Researcher: The target is a type II toxin-antitoxin system RelE/ParE family toxin from Burkholderia cepacia.

Target sequence: MQTVAYEIRFFSEQVEAGVFALPKTLTARFFALADRMEQYGPNLGKPHTRPTGDGLYEMRLKGREGSARVFYCAVVKRRIVMLHSFV

Starting binder: LNVAELHANVVIVHLQDVIEESDDEDVKRRLRGIIAALRRLLAGGASAETLYAVAQQGIDIVRANDPEAYARWQRIDKLFNKAMRRMAEIAAQ

Predicted structure:
Amino acid sequence: MQTVAYEIRFFSEQVEAGVFALPKTLTARFFALADRMEQYGPNLGKPHTRPTGDGLYEMRLKGREGSARVFYCAVVKRRIVMLHSFV
Amino acid sequence: LNVAELHANVVIVHLQDVIEESDDEDVKRRLRGIIAALRRLLAGGASAETLYAVAQQGIDIVRANDPEAYARWQRIDKLFNKAMRRMAEIAAQ
Repeated sequence: MQTVAYEIRFFSEQVEAGVFALPKTLTARFFALADRMEQYGPNLGKPHTRPTGDGLYEMRLKGREGSARVFYCAVVKRRIVMLHSFV
Repeated sequence: LNVAELHANVVIVHLQDVIEESDDEDVKRRLRGIIAALRRLLAGGASAETLYAVAQQGIDIVRANDPEAYARWQRIDKLFNKAMRRMAEIAAQ
């Protein structure tokens, strides 16, 4: 087992497909931030993430094609669940 | 979903983060060159094989010069490959 403290999951296949349908530089940034979240937890701080209350967070993806947001939550057993993405 | 193009972009983002964290001017110069090459290849529609080969050159530079950044790449690579396997499974439904 890796020494990863958290596990990233997607709420559904539609949410997962939505993240991978984003422009490529934005999806690429998602992988870099996902690694950090697995190491450090759901709140990476500005400019990458911000808490929105009640265990809910917003991730900002920025790249050559513009920006996108991914909403996610922290749940029990050190899980981070991706809920929705939009441009 | 062009997996090779997405992979190249994931490598670019990682190399940019390594450059931002590095104080080794030679390493930074070499990584910037790799990024520029990958961007030209992406714009020109290069083959998957060419994209992977140039991306690997960048990762080899990281491996030789920044063990912590290489360990981080290994984790990102694992996440990426897991995600690609899941996307292939979904497409096969």

Modeller: The structures and binding effects, however plausible, are computed predictions rather than measurements.

Researcher: Imagine a binder differing from this one only by Ile90→Met, in helix 4, where isoleucine rests against target Glu13. How would its affinity compare?

Modeller: Higher predicted affinity, so this mutant becomes the reference, the design that later changes build on. Met90 still meets target Glu13, while binder Met87 loses target Ala17. The contacts don't explain the gain.

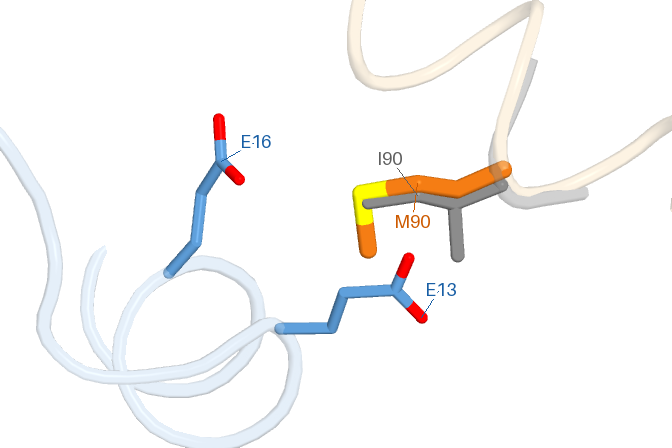
Ile90→Met beside target Glu13 and Glu16, with the old side chain gray, the new one orange and target residues blue. In every panel, a dashed line is a polar contact in that particular model; a bond that most other predictions lack is treated as absent in the text.

Researcher: Suppose I introduce Glu5→Ala, Leu6→Met and Asp17→Val in helix 1. Glu5 and Asp17 form salt bridges with target Lys24 and Arg29 respectively, and Leu6 touches target Lys24 and Thr27. What happens to binding?

Modeller: Predicted binding decreases sharply, and the reference stays. No reliable bound arrangement emerges. Removing both acidic partners may contribute, but the changes can't be judged separately.

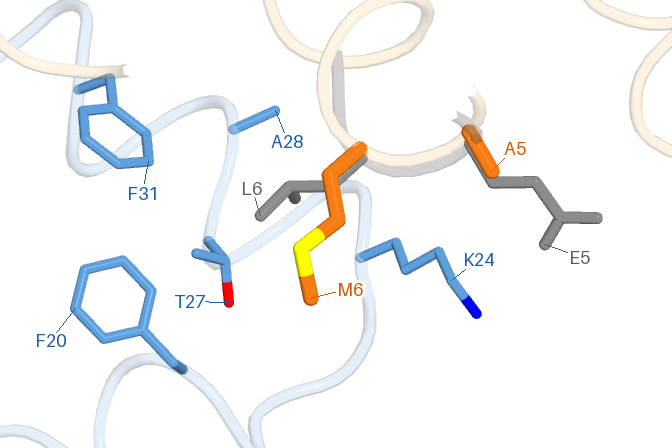
Leu6→Met and Glu5→Ala, overlaid on the earlier pose, near target Lys24 and Thr27.

Researcher: Categorise Leu1→Ala, Leu6→Phe and Val10→Ile together: affinity-enhancing, reducing or neutral. On the target, Leu1 grazes Phe20, Leu6 meets Lys24 and Thr27, and Val10 sits against Ala28 and Phe31.

Modeller: Strongly affinity-reducing in the prediction. The binder can't be placed with confidence. Larger side chains at positions 6 and 10 might crowd helix 1 against the target.

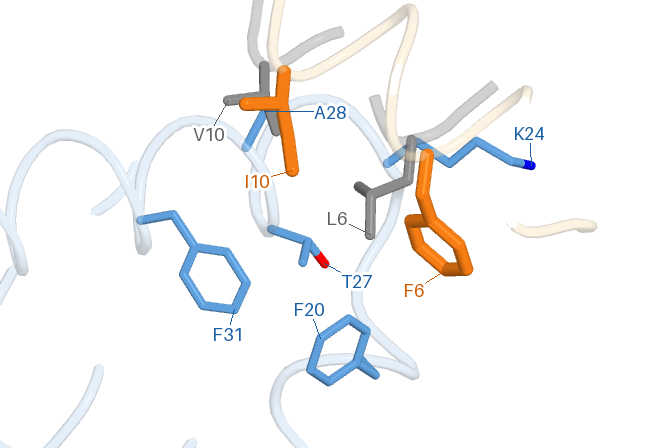
Leu6→Phe and Val10→Ile near target Lys24, Thr27, Ala28 and Phe31.

Researcher: Ala83, in helix 4, touches target Phe20 and Phe31. Tell me what Ala83→Trp does to affinity.

Modeller: It is predicted to raise it, making this the new reference. Trp83 keeps both partners and adds target Ile8, Phe10, Phe30 and Ala34, while binder Met87 regains target Ala17. The broad indole ring probably fills a hydrophobic pocket that alanine leaves mostly empty.

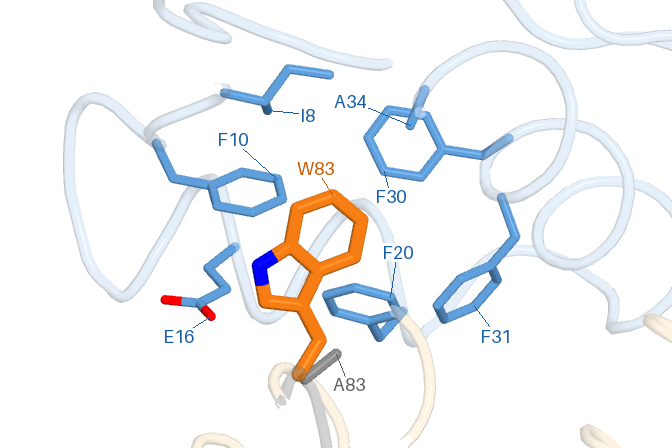
Ala83→Trp among target Ile8, Phe10, Phe20, Phe30, Phe31 and Ala34.

Researcher: Is a mutant with Gln16→Tyr, Leu79→Tyr and Met84→Trp better, worse or the same? Gln16 brushes target Arg29, Leu79 lies against target Ala34, Asp35 and Glu38, and Met84 meets target Phe20.

Modeller: Far worse in predicted binding, with no trustworthy placement. There may be too little room for more rings around binder Trp83, though no single change can be blamed.

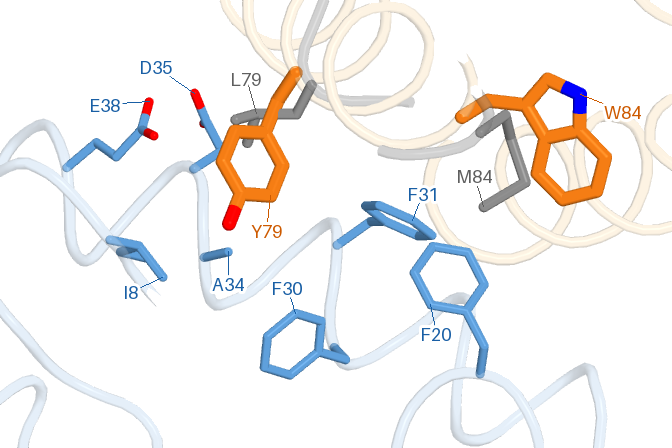
Leu79→Tyr and Met84→Trp near target Phe20, Phe31, Ala34, Asp35 and Glu38.

Researcher: What is the expected affinity change for Ala4→Pro, Ile34→Lys and Met87→Gln? Binder Ala4 in helix 1 and Ile34 in helix 2 make no lasting target contact. Met87 touches target Ala17 and Phe20.

Modeller: An increase is expected, and all three changes enter the reference. Gln87 keeps target Phe20 and hydrogen-bonds to target Glu16, while binder Leu79 loses target Asp35. Pro4 and Lys34 also lack steady contact. Glutamine may suit this boundary between oily and charged surfaces, but its contribution isn't isolated.

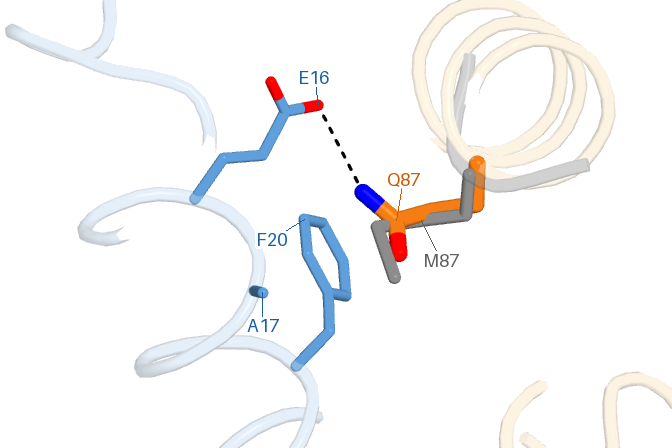
Met87→Gln beside target Glu16, Ala17 and Phe20.

Researcher: Imagine only Val10→Glu, replacing the valine against target Ala28 and Phe31. How would affinity compare with the reference?

Modeller: Much lower modelled affinity, without a dependable bound structure. The likely cost is burying a carboxylate against nonpolar side chains, which cannot replace the water it gives up.

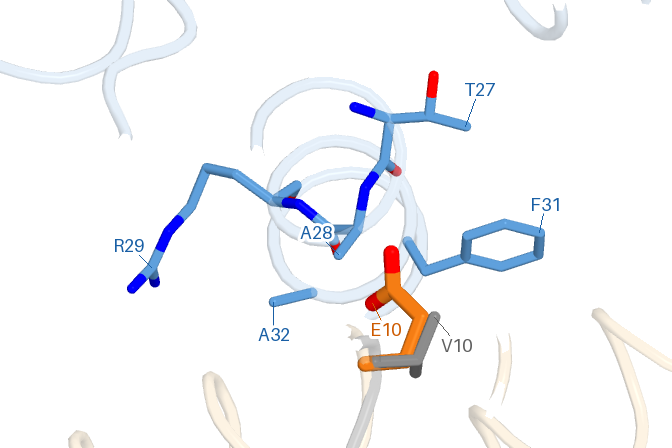
Val10→Glu, overlaid on the earlier pose, near target Ala28 and Phe31.

Researcher: Suppose I introduce Arg75→Glu, Ile76→Thr and Arg86→Gln in helix 4. Arg75 forms a salt bridge with target Asp35 and touches target Gln39, Ile76 meets that same aspartate, and Arg86 pairs with target Glu16. What happens to binding?

Modeller: Computed binding decreases greatly, and the binder's position becomes uncertain. Removing positive partners from acidic target residues, and putting a negative charge near target Asp35, plausibly hurts. The individual effects remain unknown.

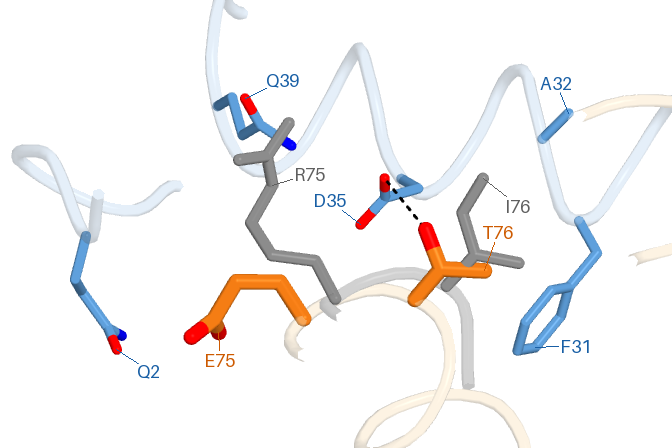
Arg75→Glu and Ile76→Thr near target Phe31, Asp35 and Gln39.

Researcher: Categorise Leu6→Glu alone, at the helix 1 leucine lying against target Lys24 and Thr27.

Modeller: Predicted to be strongly affinity-reducing. Glu6 forms a salt bridge with target Lys24 but loses target Thr27, and binder Leu79 regains target Asp35. The new charge pair apparently can't make up for leucine's nonpolar packing.

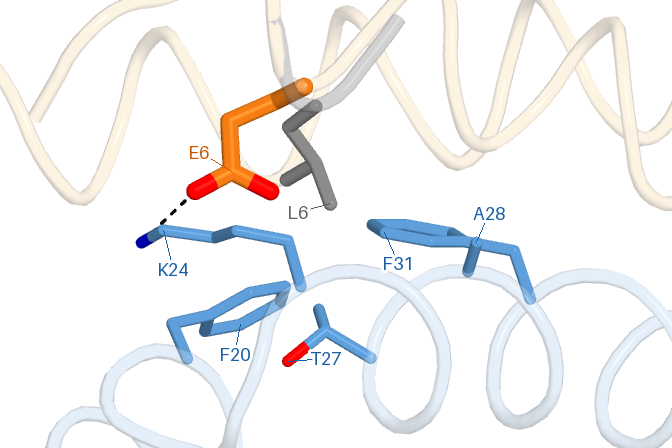
Leu6→Glu beside target Lys24 and Thr27.

Researcher: Tell me what Trp83→Leu, Met84→Ile and Gln87→Tyr do to affinity. Trp83 occupies the target's aromatic pocket, Met84 and Gln87 touch target Phe20, and Gln87 hydrogen-bonds to target Glu16.

Modeller: They lower predicted affinity substantially. Leu83 retains only target Phe10 and Phe31, and Ile84 keeps target Phe20. Tyr87 touches target Ala17 and Phe20 without the hydrogen bond, and binder Arg75 loses its packing against target Asp35. An underfilled pocket would fit the earlier tryptophan gain, although the other changes may contribute.

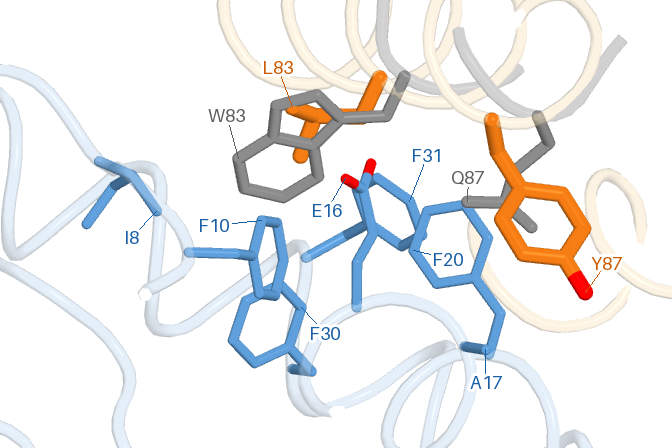
Trp83→Leu and Gln87→Tyr among target Phe10, Glu16, Ala17, Phe20 and Phe31.

Researcher: Is Asn9→Leu with Val10→Ala and Leu79→Met better, worse or the same? Asn9 touches target Lys24, Val10 meets target Ala28 and Phe31, and Leu79 now rests on target Phe31 and Ala34.

Modeller: Much worse, by prediction. Leu9 keeps its partner, Met79 adds target Asp35, and binder Leu6 picks up target Phe31. Ala10, however, loses that ring and only skims target Ala28. A gap there is one possible cause.

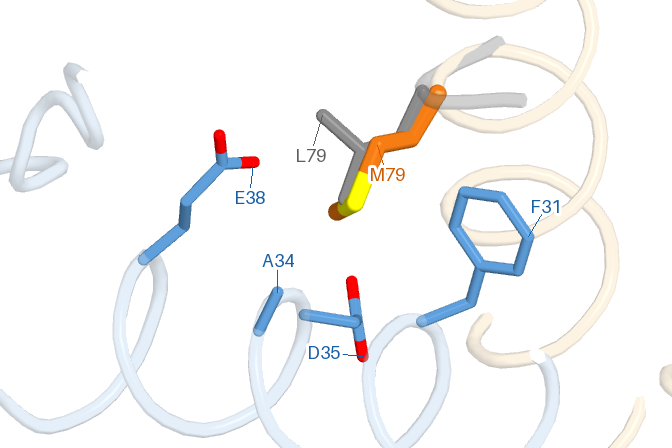
Leu79→Met near target Phe31, Ala34, Asp35 and Glu38.

Researcher: What is the expected affinity change for Arg39→Asp? This helix 2 arginine lies against target Arg64, another positive charge.

Modeller: None to speak of is expected, so the reference keeps Arg39. Asp39 forms a salt bridge with target Arg64, binder Glu5 regains its bridge to target Lys24, and binder Leu79 touches target Asp35. Perhaps water screens the charges at this target loop, making either pairing unimportant.

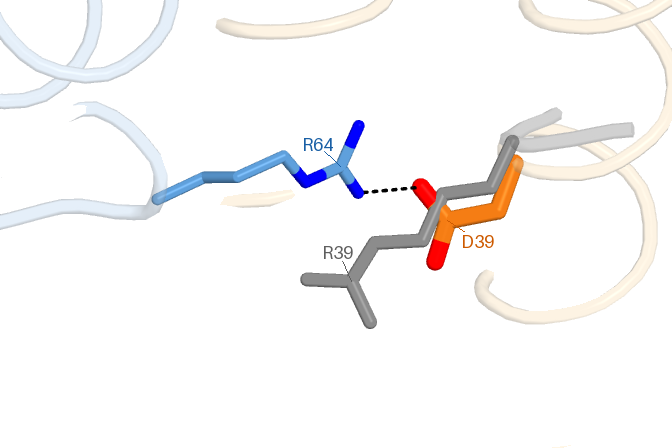
Arg39→Asp beside target Arg64.

Researcher: Imagine Asp17→Leu, Gln87→His and Gln93→Glu together. Asp17 pairs with target Arg29, Gln87 engages target Glu16 and Phe20, and the terminal Gln93 just reaches target Glu13. How would affinity compare?

Modeller: Far lower predicted affinity than the reference, with no convincing docked arrangement. Losing the Asp17 salt bridge, disturbing the Gln87 hydrogen bond or bringing an acid near target Glu13 could each matter.

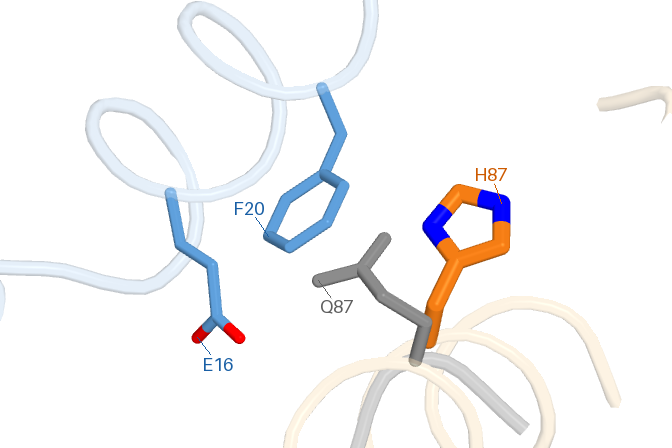
Gln87→His beside target Glu16 and Phe20.

Researcher: Suppose I introduce Arg72→His in helix 4, where arginine makes only glancing contact with target Asp35. What happens to binding?

Modeller: Modelled binding decreases steeply. His72 hydrogen-bonds to target Asp35 and binder Asp17 gains a salt bridge with target Arg36, but binder Arg75 stops packing against that target aspartate. Less positive charge near the acid, or a disturbed Arg75, may outweigh the new bonds.

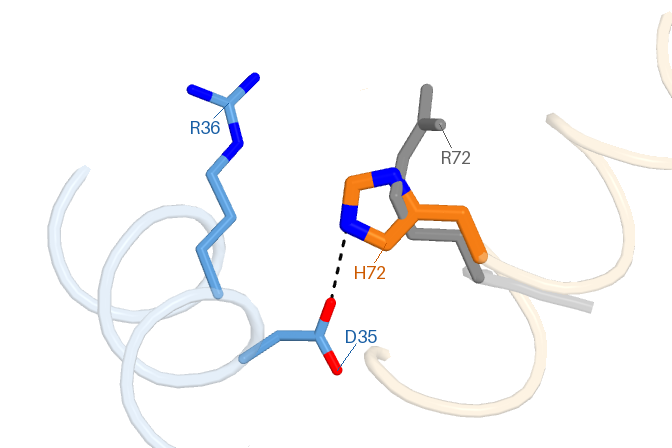
Arg72→His near target Asp35 and Arg36.

Researcher: Categorise Asn9→Arg, at the helix 1 asparagine resting against target Lys24.

Modeller: Affinity-reducing, according to the prediction. Arg9 still touches target Lys24, and binder Leu79 gains target Asp35. Repulsion between the arginine and lysine is a plausible reason.

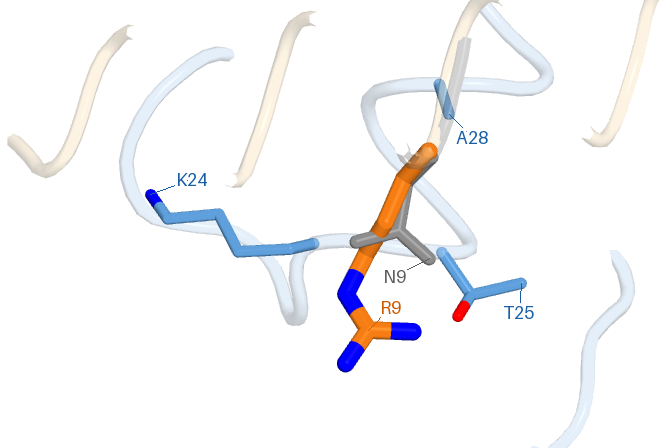
Asn9→Arg near target Lys24, Thr25 and Ala28.

Researcher: Tell me what Leu6→Ile, Gln16→Met and Leu79→Ile do to affinity. Leu6 contacts target Lys24 and Thr27, Gln16 grazes target Arg29, and Leu79 meets target Phe31 and Ala34.

Modeller: They are predicted to lower it greatly. Ile6 loses target Thr27, and Met16 has no steady partner. Ile79 adds target Asp35 and Glu38, while binder Trp83 gains target Glu16 but loses target Phe30 and Ala34. Isoleucine branches closer to the backbone than leucine, which may alter the fit and shift the tryptophan, though the changes aren't separated.

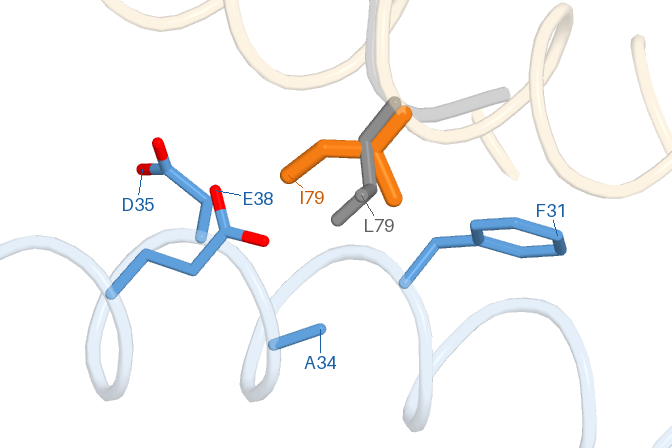
Leu79→Ile near target Phe31, Ala34, Asp35 and Glu38.

Researcher: Which design comes out best overall?

Modeller: The one carrying Ala4→Pro, Ile34→Lys, Ala83→Trp, Met87→Gln and Ile90→Met. Its predicted binding is far better than the starting binder's, and its interface is modelled with confidence.

Final binder: LNVPELHANVVIVHLQDVIEESDDEDVKRRLRGKIAALRRLLAGGASAETLYAVAQQGIDIVRANDPEAYARWQRIDKLFNKWMRRQAEMAAQ

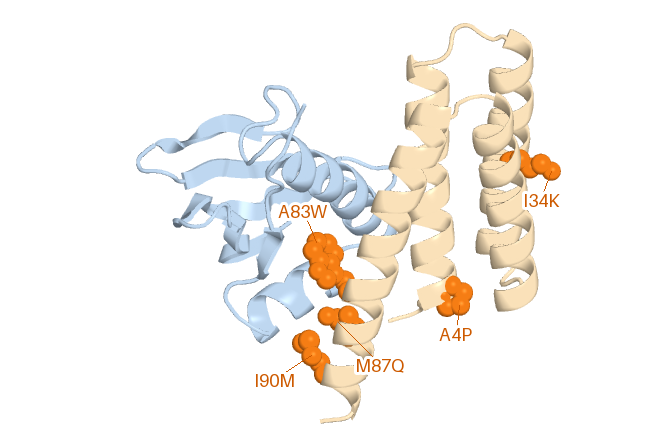
The final complex, with the target pale blue, the binder pale orange and side chains that differ from the start as orange spheres.

Researcher: What does this target want from a binder?

Modeller: The predictions favor a hydrophobic core on binder helices 1 and 4. A large aromatic side chain, Trp83, fills the target's phenylalanine-rich pocket, flanked by binder Leu79, Phe80 and Met84. Binder Leu6, Val10 and Val13 lay modest nonpolar side chains along the target helix from Lys24 to Phe31.

Around that core, they favor complementary polar groups: binder Asp17 opposite target Arg29, binder Arg72 and Arg75 near target Asp35, and binder Arg86 and Gln87 at target Glu16. Apart from Arg72, support for these comes from combined changes. At binder position 90, methionine is preferred to isoleucine, while position 39 tolerates either charge.

They disfavor glutamate at binder positions 6 and 10, arginine at 9 and histidine at 72. They also disfavor combinations that shrink Trp83, add rings around it or remove the salt bridges to target Arg29, Asp35 and Glu16. Preserving close nonpolar packing fares better in these predictions than trading it for a new charge pair.